# Substitutions in a nanobody directed at a Rhodobacterales cupin

An acidic protein surface with exposed backbone poses a particular chemical problem. A binder has to replace the water around carboxylates and peptide groups with well-placed polar partners, while finding enough nonpolar surface to bury. The site studied here, on a cupin domain-containing protein from Rhodobacterales, was of this kind, and the binder was a nanobody (VHH). All structures and binding effects were computed rather than measured, so they may be mistaken.

Target sequence: MHYSILLEDAEGVSYFEDRTVDVPFRDFVPPAAPLQISDVYRATGFVFLTLPVGWKGVQHRSPRRQIAAILSGRFRVEAGSGEVRDFTAGDLFWMEDTTGAGHVSSAEDGVAATMVITQLG

Starting nanobody: EVQLVESGGGLVQPGGSLRLSCAASGRISIRARSAWFRQAPGQEREFVAGIRSWGGKTLYADSVRGRFTNSRDNSKNTLYLQMNSLRAEDTAVYYCAAGFKGIKSGEGRFGRAKYWGQGTLVTVSS

Modelled complex:
């Protein structure tokens, strides 16, 4: 299961990498077919978030380690490295840029961007 | 699709000036970390000028400091390199670079760029 992760380099500048979560087949409720499931991740909380139409952020760092699951709209993130990524419905965006220069984000396409953000402890 | 397109190269006499442009499109922003590099025939690609992060001071290679000026137009997502007092040793293909990977601790460089333009040739000869 693919996700984008936003990391910090040795100078505190954010940059993207592409990663995957391992989701092996496991029996869950036999005789139903096996499903694909990851290991358990510990979390401290989650929030529901809407970026209103035309929302443009300022440069800021993530307040904590967190993962966003995009529900609708186009969420644009500019890393300090100069890479820009857009996230749409079904995309996962993992944030680890908590101490350095951070990122810039916006809602694009003239629609609100909605997501669930799970806070990692 | 991501693109960096350099322009403005050409033939110029020693002591002359050129202005290079690099237009970025797609998934590239030049306002954060971005840089110019150059490569002379038979040489390794070398850093010329750039910034490491938003609002950062422009860094210059010693060989061009005082002669070259790095600038940008964020509304056009475009870098500029004003090159004055050109010398034969400035003859090279000039590249812009963006979308850098992370820098390891202790590195004095910009790290490895993910995106490069095709380059623009600058020839300084009498």
């Amino acid at each position: 299961m693919h996700y984008s992760i936003l990391l910090e380099d040795a100078e505190g500048v954010s940059y993207f990498e592409d990663r995957t979560v391992d989701v092996p087949f496991r029996d869950f409720v036999p005789p139903a077919a096996p499903l694909q499931i990851s290991d358990v991740y510990r979390a401290t909380g989650f929030v529901f978030l809407t970026l209103p139409v035309g929302w443009k952020g300022v440069q800021h760092r993530s307040p904590r380690r967190q993962i966003a699951a995009i529900l609708s709209g186009r969420f644009r993130v500019e890393a300090g490295s100069g890479e820009v990524r857009d996230f749409t419905a079904g995309d996962l965006f993992w944030m680890e840029d908590t101490t350095g220069a951070g990122h810039v984000s916006s809602a694009e396409d003239g629609v609100a961007a909605t997501m669930v953000i799970t806070q990692l402890g | 699709e991501v693109q960096l397109v350099e322009s403005g190269g050409g033939l110029v006499q020693p002591g002359g000036s050129l202005r290079l442009s690099c237009a970025a499109s797609g998934r590239i922003s030049i306002r954060a970390r971005s840089a110019w590099f150059r490569q002379a025939p038979g040489q390794e690609r070398e850093f010329v000028a750039g910034i490491r992060s938003w609002g950062g001071k422009t860094l210059y290679a010693d060989s061009v400091r005082g002669r070259f000026t790095n600038s940008r137009d964020n509304s056009k997502n475009t870098l500029y390199l004003q090159m004055n007092s050109l010398r034969a040793e400035d003859t090279a293909v000039y590249y812009c670079a963006a979308g850098f990977k992370g820098i390891k601790s202790g590195e004095g460089r910009f790290g490895r760029a993910k995106y490069w333009g095709q380059g623009t040739l600058v020839t300084v000869s009498s």

Residues are numbered sequentially along each chain, without an antibody numbering scheme. In the starting model, the nanobody's CDR1 ran along the target segment from E78 to V84. CDR2 reached target E11 and a patch between target Q59 and V104, while CDR3 met target D9, A10, S81 and E83. Every substitution was made in the nanobody, and each trial was built on and compared with the incumbent, the best design up to that point.

Trial 1. R31H, in CDR1, was disfavored by the calculation. R31 had lain against target E78 and formed a salt bridge with it. The variant could not be placed reliably on the target, so its contacts were unknown. Histidine is shorter than arginine and mostly neutral, which probably made it a poorer partner for the carboxylate.

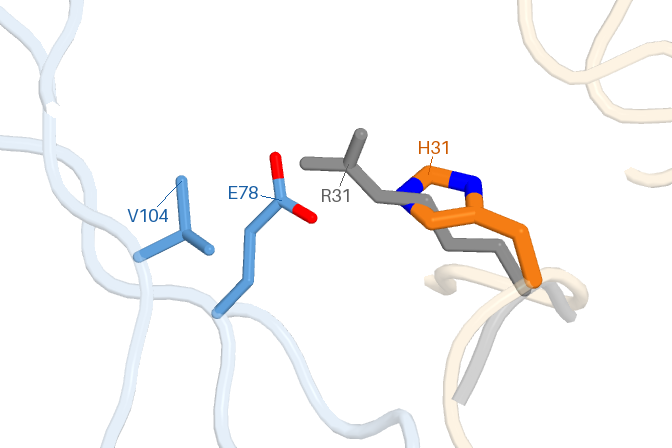
R31H is shown near target E78 and V104, with the old side chain in gray, the new one in orange and target residues in blue. Dashes in these pictures mark polar contacts in a single prediction; the text goes by what most predictions agree on, which may be fewer bonds.

Trial 2. K114R, in CDR3, was predicted to be harmless but brought no gain, and the incumbent stayed. Lysine had formed a salt bridge with target E83 while sitting near the like charge of target R85. Arginine kept both relationships and added some packing against E83. The conserved charge appeared to matter more than the group that carried it.

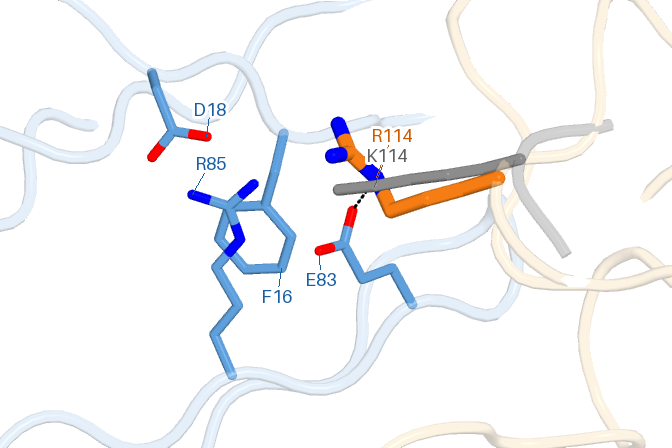
K114R is shown with target F16, D18, E83 and R85.

Trial 3. R31M+G102D was computed to be highly unfavorable, and no dependable binding mode emerged. Methionine could not reproduce the salt bridge from R31 to target E78. In CDR3, G102 had only grazed target D9 and Y15, and aspartate introduced a negative charge near that acidic D9. Either substitution could have been costly, and the trial did not separate them.

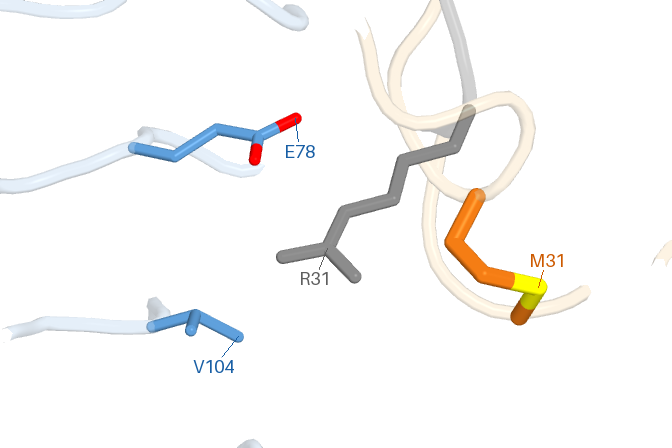
R31M is shown with target E78 and V104.

Trial 4. The calculation disfavored G102S on its own. The glycine had made almost no contact with target D9 and Y15, yet the serine variant had no well-defined position on the target. Because even a small, neutral side chain carried a cost, the loop may have depended on a backbone conformation or a close fit that only glycine readily allows.

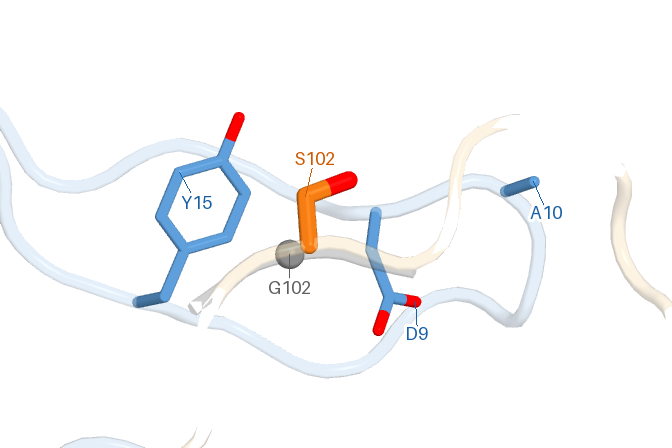
G102S is shown with target D9, A10 and Y15.

Trial 5. G102H+I103N was predicted to be harmful. Nanobody I103 had rested on target D9 and used its backbone to hydrogen bond with D9 and A10. The variant's placement was too uncertain to show whether those bonds survived. Asparagine offers less nonpolar surface than isoleucine, but the neighboring glycine was also replaced, so the cost could not be assigned.

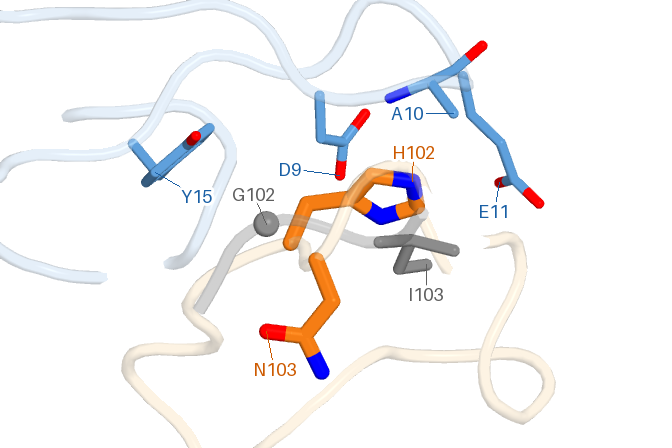
G102H+I103N is shown near target D9, A10, E11 and Y15, with the variant laid onto the earlier design's pose.

Trial 6. I28V, in CDR1, was favored by the calculation and became the incumbent. Both isoleucine and valine made only marginal contact with target G82 and V84. The one addition lay elsewhere, where nanobody W54 now also touched target A101. Removing a methyl group may have let the loops settle differently, although the local contacts did not explain the gain.

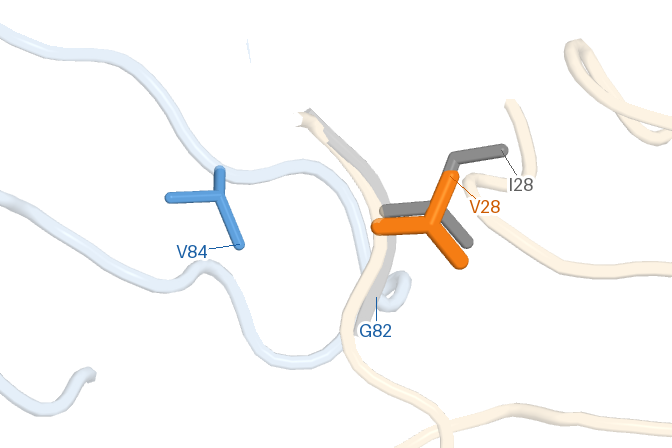
I28V is shown with target G82 and V84.

Trial 7. G26V+R27T, also in CDR1, was computed to be unfavorable. Position 27 kept its backbone hydrogen bond with target V84, and position 26, previously just within reach of V84, now brushed target R76 as well. These contacts gave no clear reason for the decline. Lost glycine flexibility and the removal of a positive charge facing an acidic target were both possible causes.

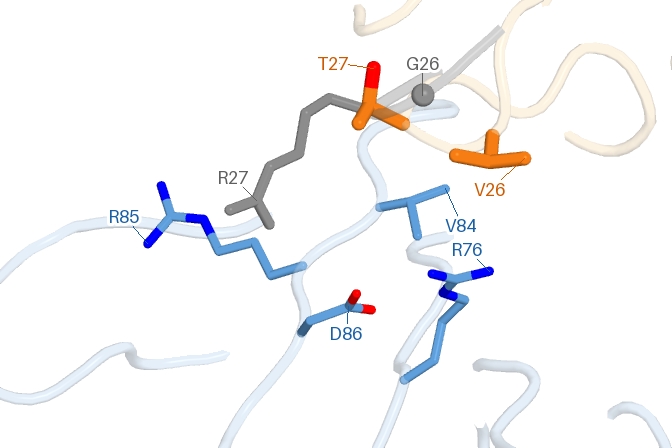
G26V+R27T is shown with target R76, V84, R85 and D86.

Trial 8. W54S, in CDR2, was strongly disfavored by the calculation. The tryptophan had filled a broad patch formed by target Q59, E78 to G80 and A101 to V104. With serine, the model no longer settled on a reliable complex. An indole ring can cover both side chains and flat stretches of backbone, and serine presumably left most of that surface unfilled.

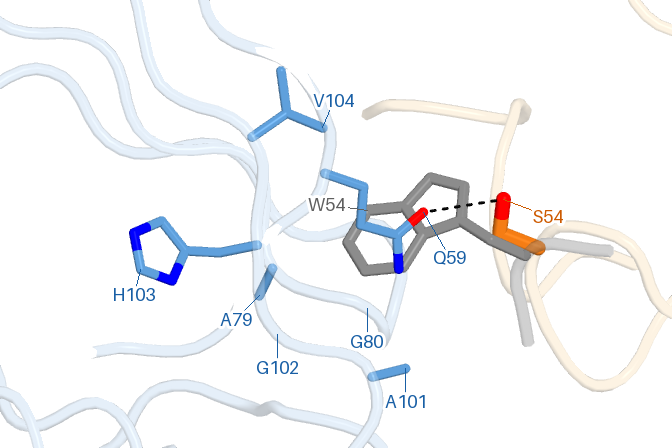
W54S is shown with target Q59, A79, G80 and A101 to V104.

Trial 9. K114R, now on the I28V background, was again predicted to be harmless without being helpful, and it was not retained. Like lysine, arginine lay against target E83, paired with its charge and remained near target R85. It also formed a salt bridge with target D18 and a hydrogen bond to the backbone of target F16. These extra polar contacts may have done little more than repay the cost of displacing water.

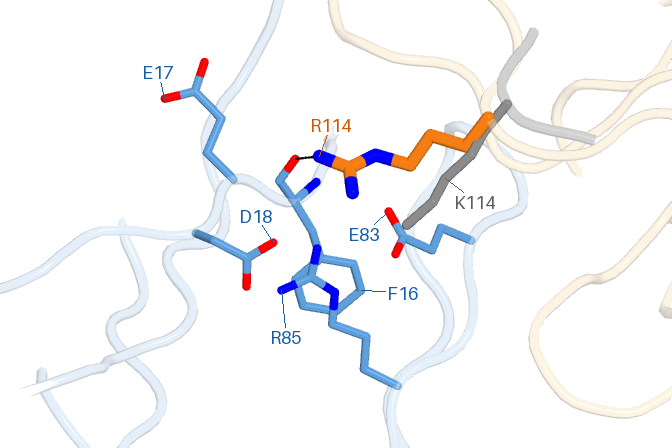
K114R is shown with target F16, E17, D18, E83 and R85.

Trial 10. S29G, in CDR1, was predicted to be very harmful. Serine had leaned on target E78 and hydrogen bonded to it, while its backbone paired with that of target G82. No trustworthy arrangement was found for the variant. Glycine removed the side chain and allowed more backbone motion, which probably undermined both kinds of contact.

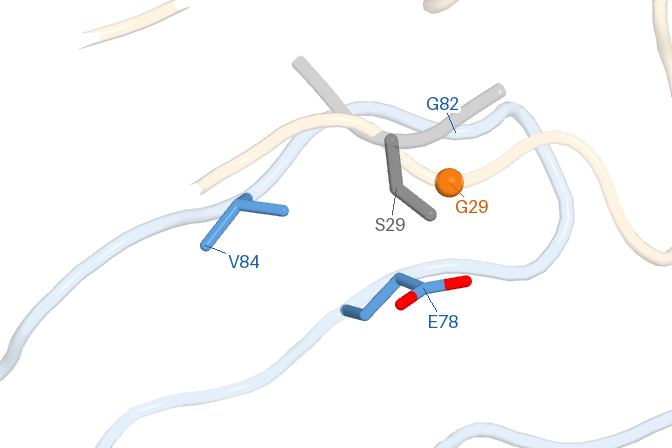
S29G is shown with target E78, G82 and V84.

Trial 11. S53T+S105K was computed to be favorable, and both substitutions were carried forward. In CDR2, S53 had only skimmed target V13 and A101, whereas threonine sat against V13 and hydrogen bonded to the backbone of target G80. In CDR3, S105 had been at the fringe of target A10, and lysine made no persistent contact. Threonine, which adds a methyl group while keeping the hydroxyl, offered the more visible explanation. However, neither substitution was tested alone, and the lysine's charge could have contributed at a distance.

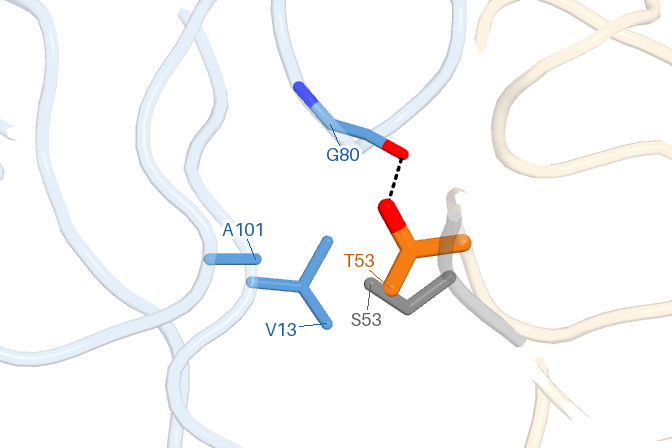
S53T is shown with target V13, G80 and A101.

Trial 12. The calculation favored S29H, which joined the incumbent. Histidine preserved the serine's hydrogen bond and packing with target E78, as well as the backbone bond to target G82, and its ring also reached target V84. Elsewhere, nanobody G99 regained the backbone hydrogen bond with target S81 seen in the starting model. The imidazole seemed to suit this spot by serving both a carboxylate and a nonpolar neighbor.

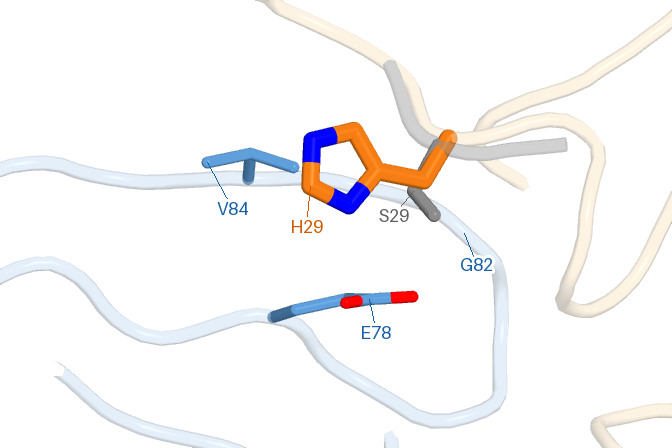
S29H is shown with target E78, G82 and V84.

Trial 13. V28S+H29N was computed to be markedly unfavorable. Position 28 remained at the margin of target G82 and V84. Asparagine kept the hydrogen bonds to target E78 and G82 but lost the ring's packing on E78 and V84. Other contacts also disappeared: nanobody R33 with target V13, the hydrogen bond from nanobody W54 to target E78, and that from nanobody G99 to target S81. Hydrogen bonding at position 29 was apparently not sufficient, although the polar replacement of V28 could also have unsettled the loop.

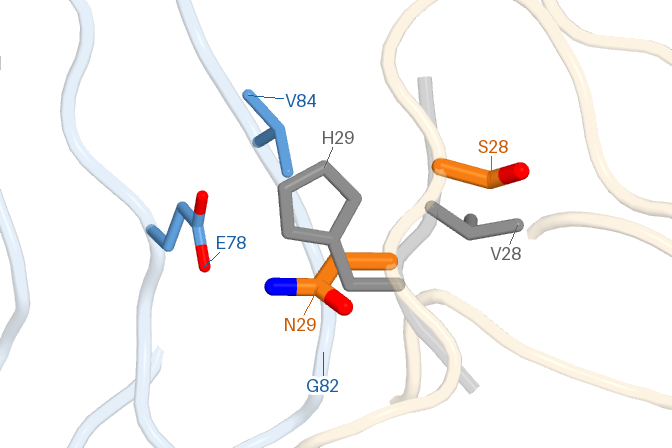
V28S+H29N is shown with target E78, G82 and V84.

Trial 14. R33Q, in CDR1, was heavily disfavored by the calculation. Arginine had formed salt bridges with target D9 and E11 and lain across target V13 and S81. Glutamine retained the S81 contact and the backbone hydrogen bond with target G80, but lost both salt bridges and the V13 contact. This acidic pair appeared to need a long, positively charged side chain.

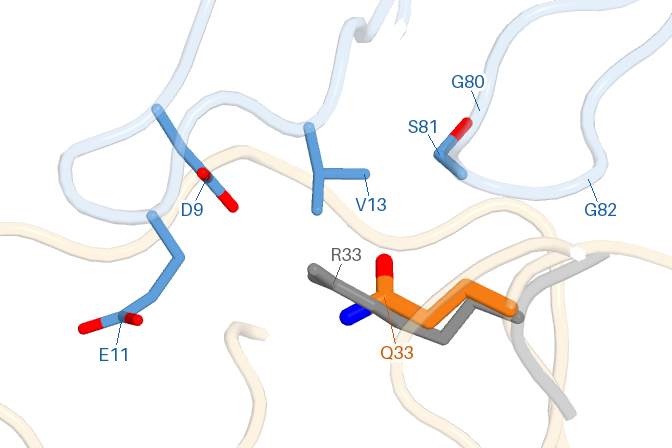
R33Q is shown with target D9, E11, V13, G80, S81 and G82.

Trial 15. G102R+Y115M, both in CDR3, was predicted to be very harmful. Unlike glycine, arginine rested on target Y15 and formed a salt bridge with target E17, while methionine lost the tyrosine's faint contact with target E83. Nanobody R27 gained a salt bridge with target D86 but pressed against the like charge of target R76. The backbone bonds from nanobody R27 and H29 to target V84 and G82 were lost, as was the contact of nanobody R33 with target V13. The new ion pairs apparently did not compensate for displacing CDR1, though neither substitution could be blamed alone.

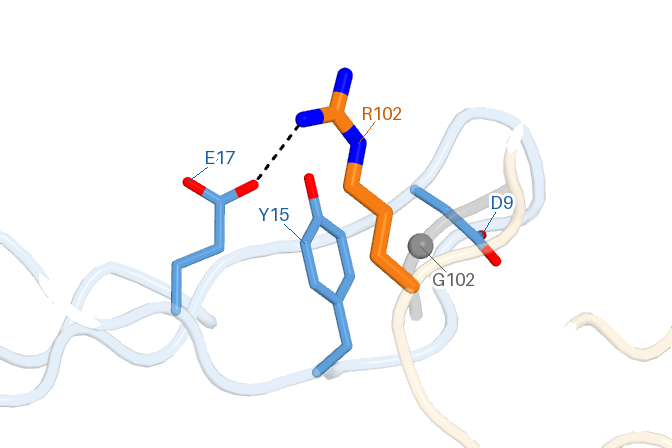
G102R is shown with target D9, Y15 and E17.

Trial 16. The calculation strongly disfavored V28I+W54H, and the variant had no reliable placement. W54 had covered its broad patch and hydrogen bonded to target E78, whereas V28 lay at the edge of target G82 and V84. Histidine's smaller ring probably covered too little, consistent with the W54S result. The pair also reversed the helpful I28V substitution, so the loss could not be attributed wholly to position 54.

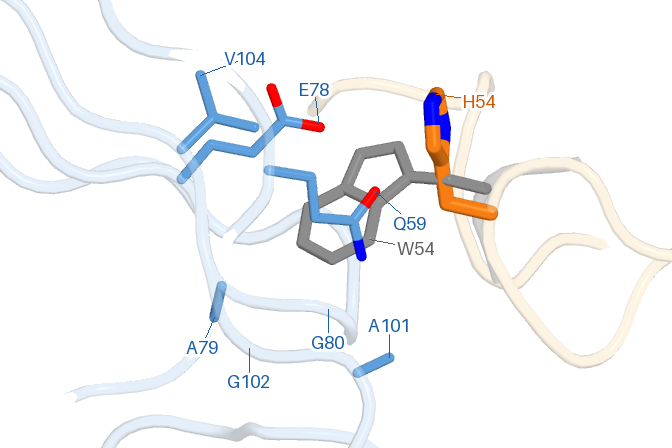
W54H is shown with target Q59, E78 to G80, A101, G102 and V104.

Trial 17. G102L was computed to be highly unfavorable. Where glycine had scarcely met the target, leucine lay against target E11 and made backbone hydrogen bonds with target D9 and A10. Nanobody I103 lost its hydrogen bond and packing with D9 and moved against target Y15, and nanobody K101 gained contacts with target Y15 and E17. Nanobody F100 also lost a hydrogen bond to target S81. CDR3 thus appeared to have slipped by about one residue, in keeping with the idea that glycine supported its original conformation.

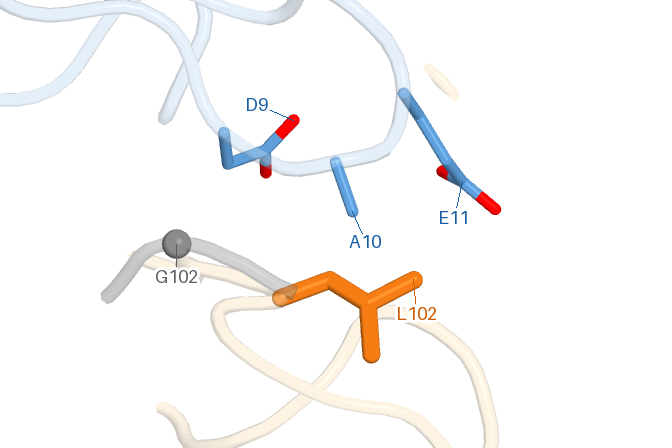
G102L is shown with target D9, A10 and E11, with the old binder laid onto the new pose.

The best design overall was the incumbent from trial 12, which carried I28V+S29H+S53T+S105K. The calculation strongly favored it over the starting nanobody, although its modelled interface was only moderately confident.

Final nanobody: EVQLVESGGGLVQPGGSLRLSCAASGRVHIRARSAWFRQAPGQEREFVAGIRTWGGKTLYADSVRGRFTNSRDNSKNTLYLQMNSLRAEDTAVYYCAAGFKGIKKGEGRFGRAKYWGQGTLVTVSS

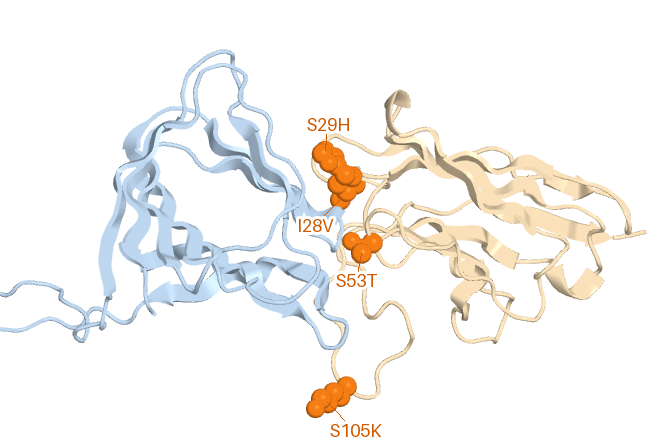
The final complex is shown with the target in pale blue, the nanobody in pale orange and the side chains that differ from the start as orange spheres.

For this target, the predictions favored a binder that combined positive charge, backbone pairing and close packing. They preferred arginine at nanobody position 31 for target E78 and at 33 for target D9 and E11. Either lysine or arginine served at 114, opposite target E83, and the untested R52 also paired with target E11. Tryptophan was preferred at nanobody position 54 to fill the broad patch, and histidine at 29 to hydrogen bond with target E78 while covering V84. Valine was favored at 28, and threonine at 53 was favored in combination with lysine at 105.

Backbone hydrogen bonds from CDR1 to target G80, G82 and V84, and from CDR3 to target D9, A10 and S81, supported these side chains in the model. The predictions argued against shrinking nanobody W54, neutralizing R31 or R33, removing the side chain at 29, or replacing the nanobody's G102. Added salt bridges brought no computed advantage on their own, and variants that gained contacts while losing established backbone bonds were strongly disfavored.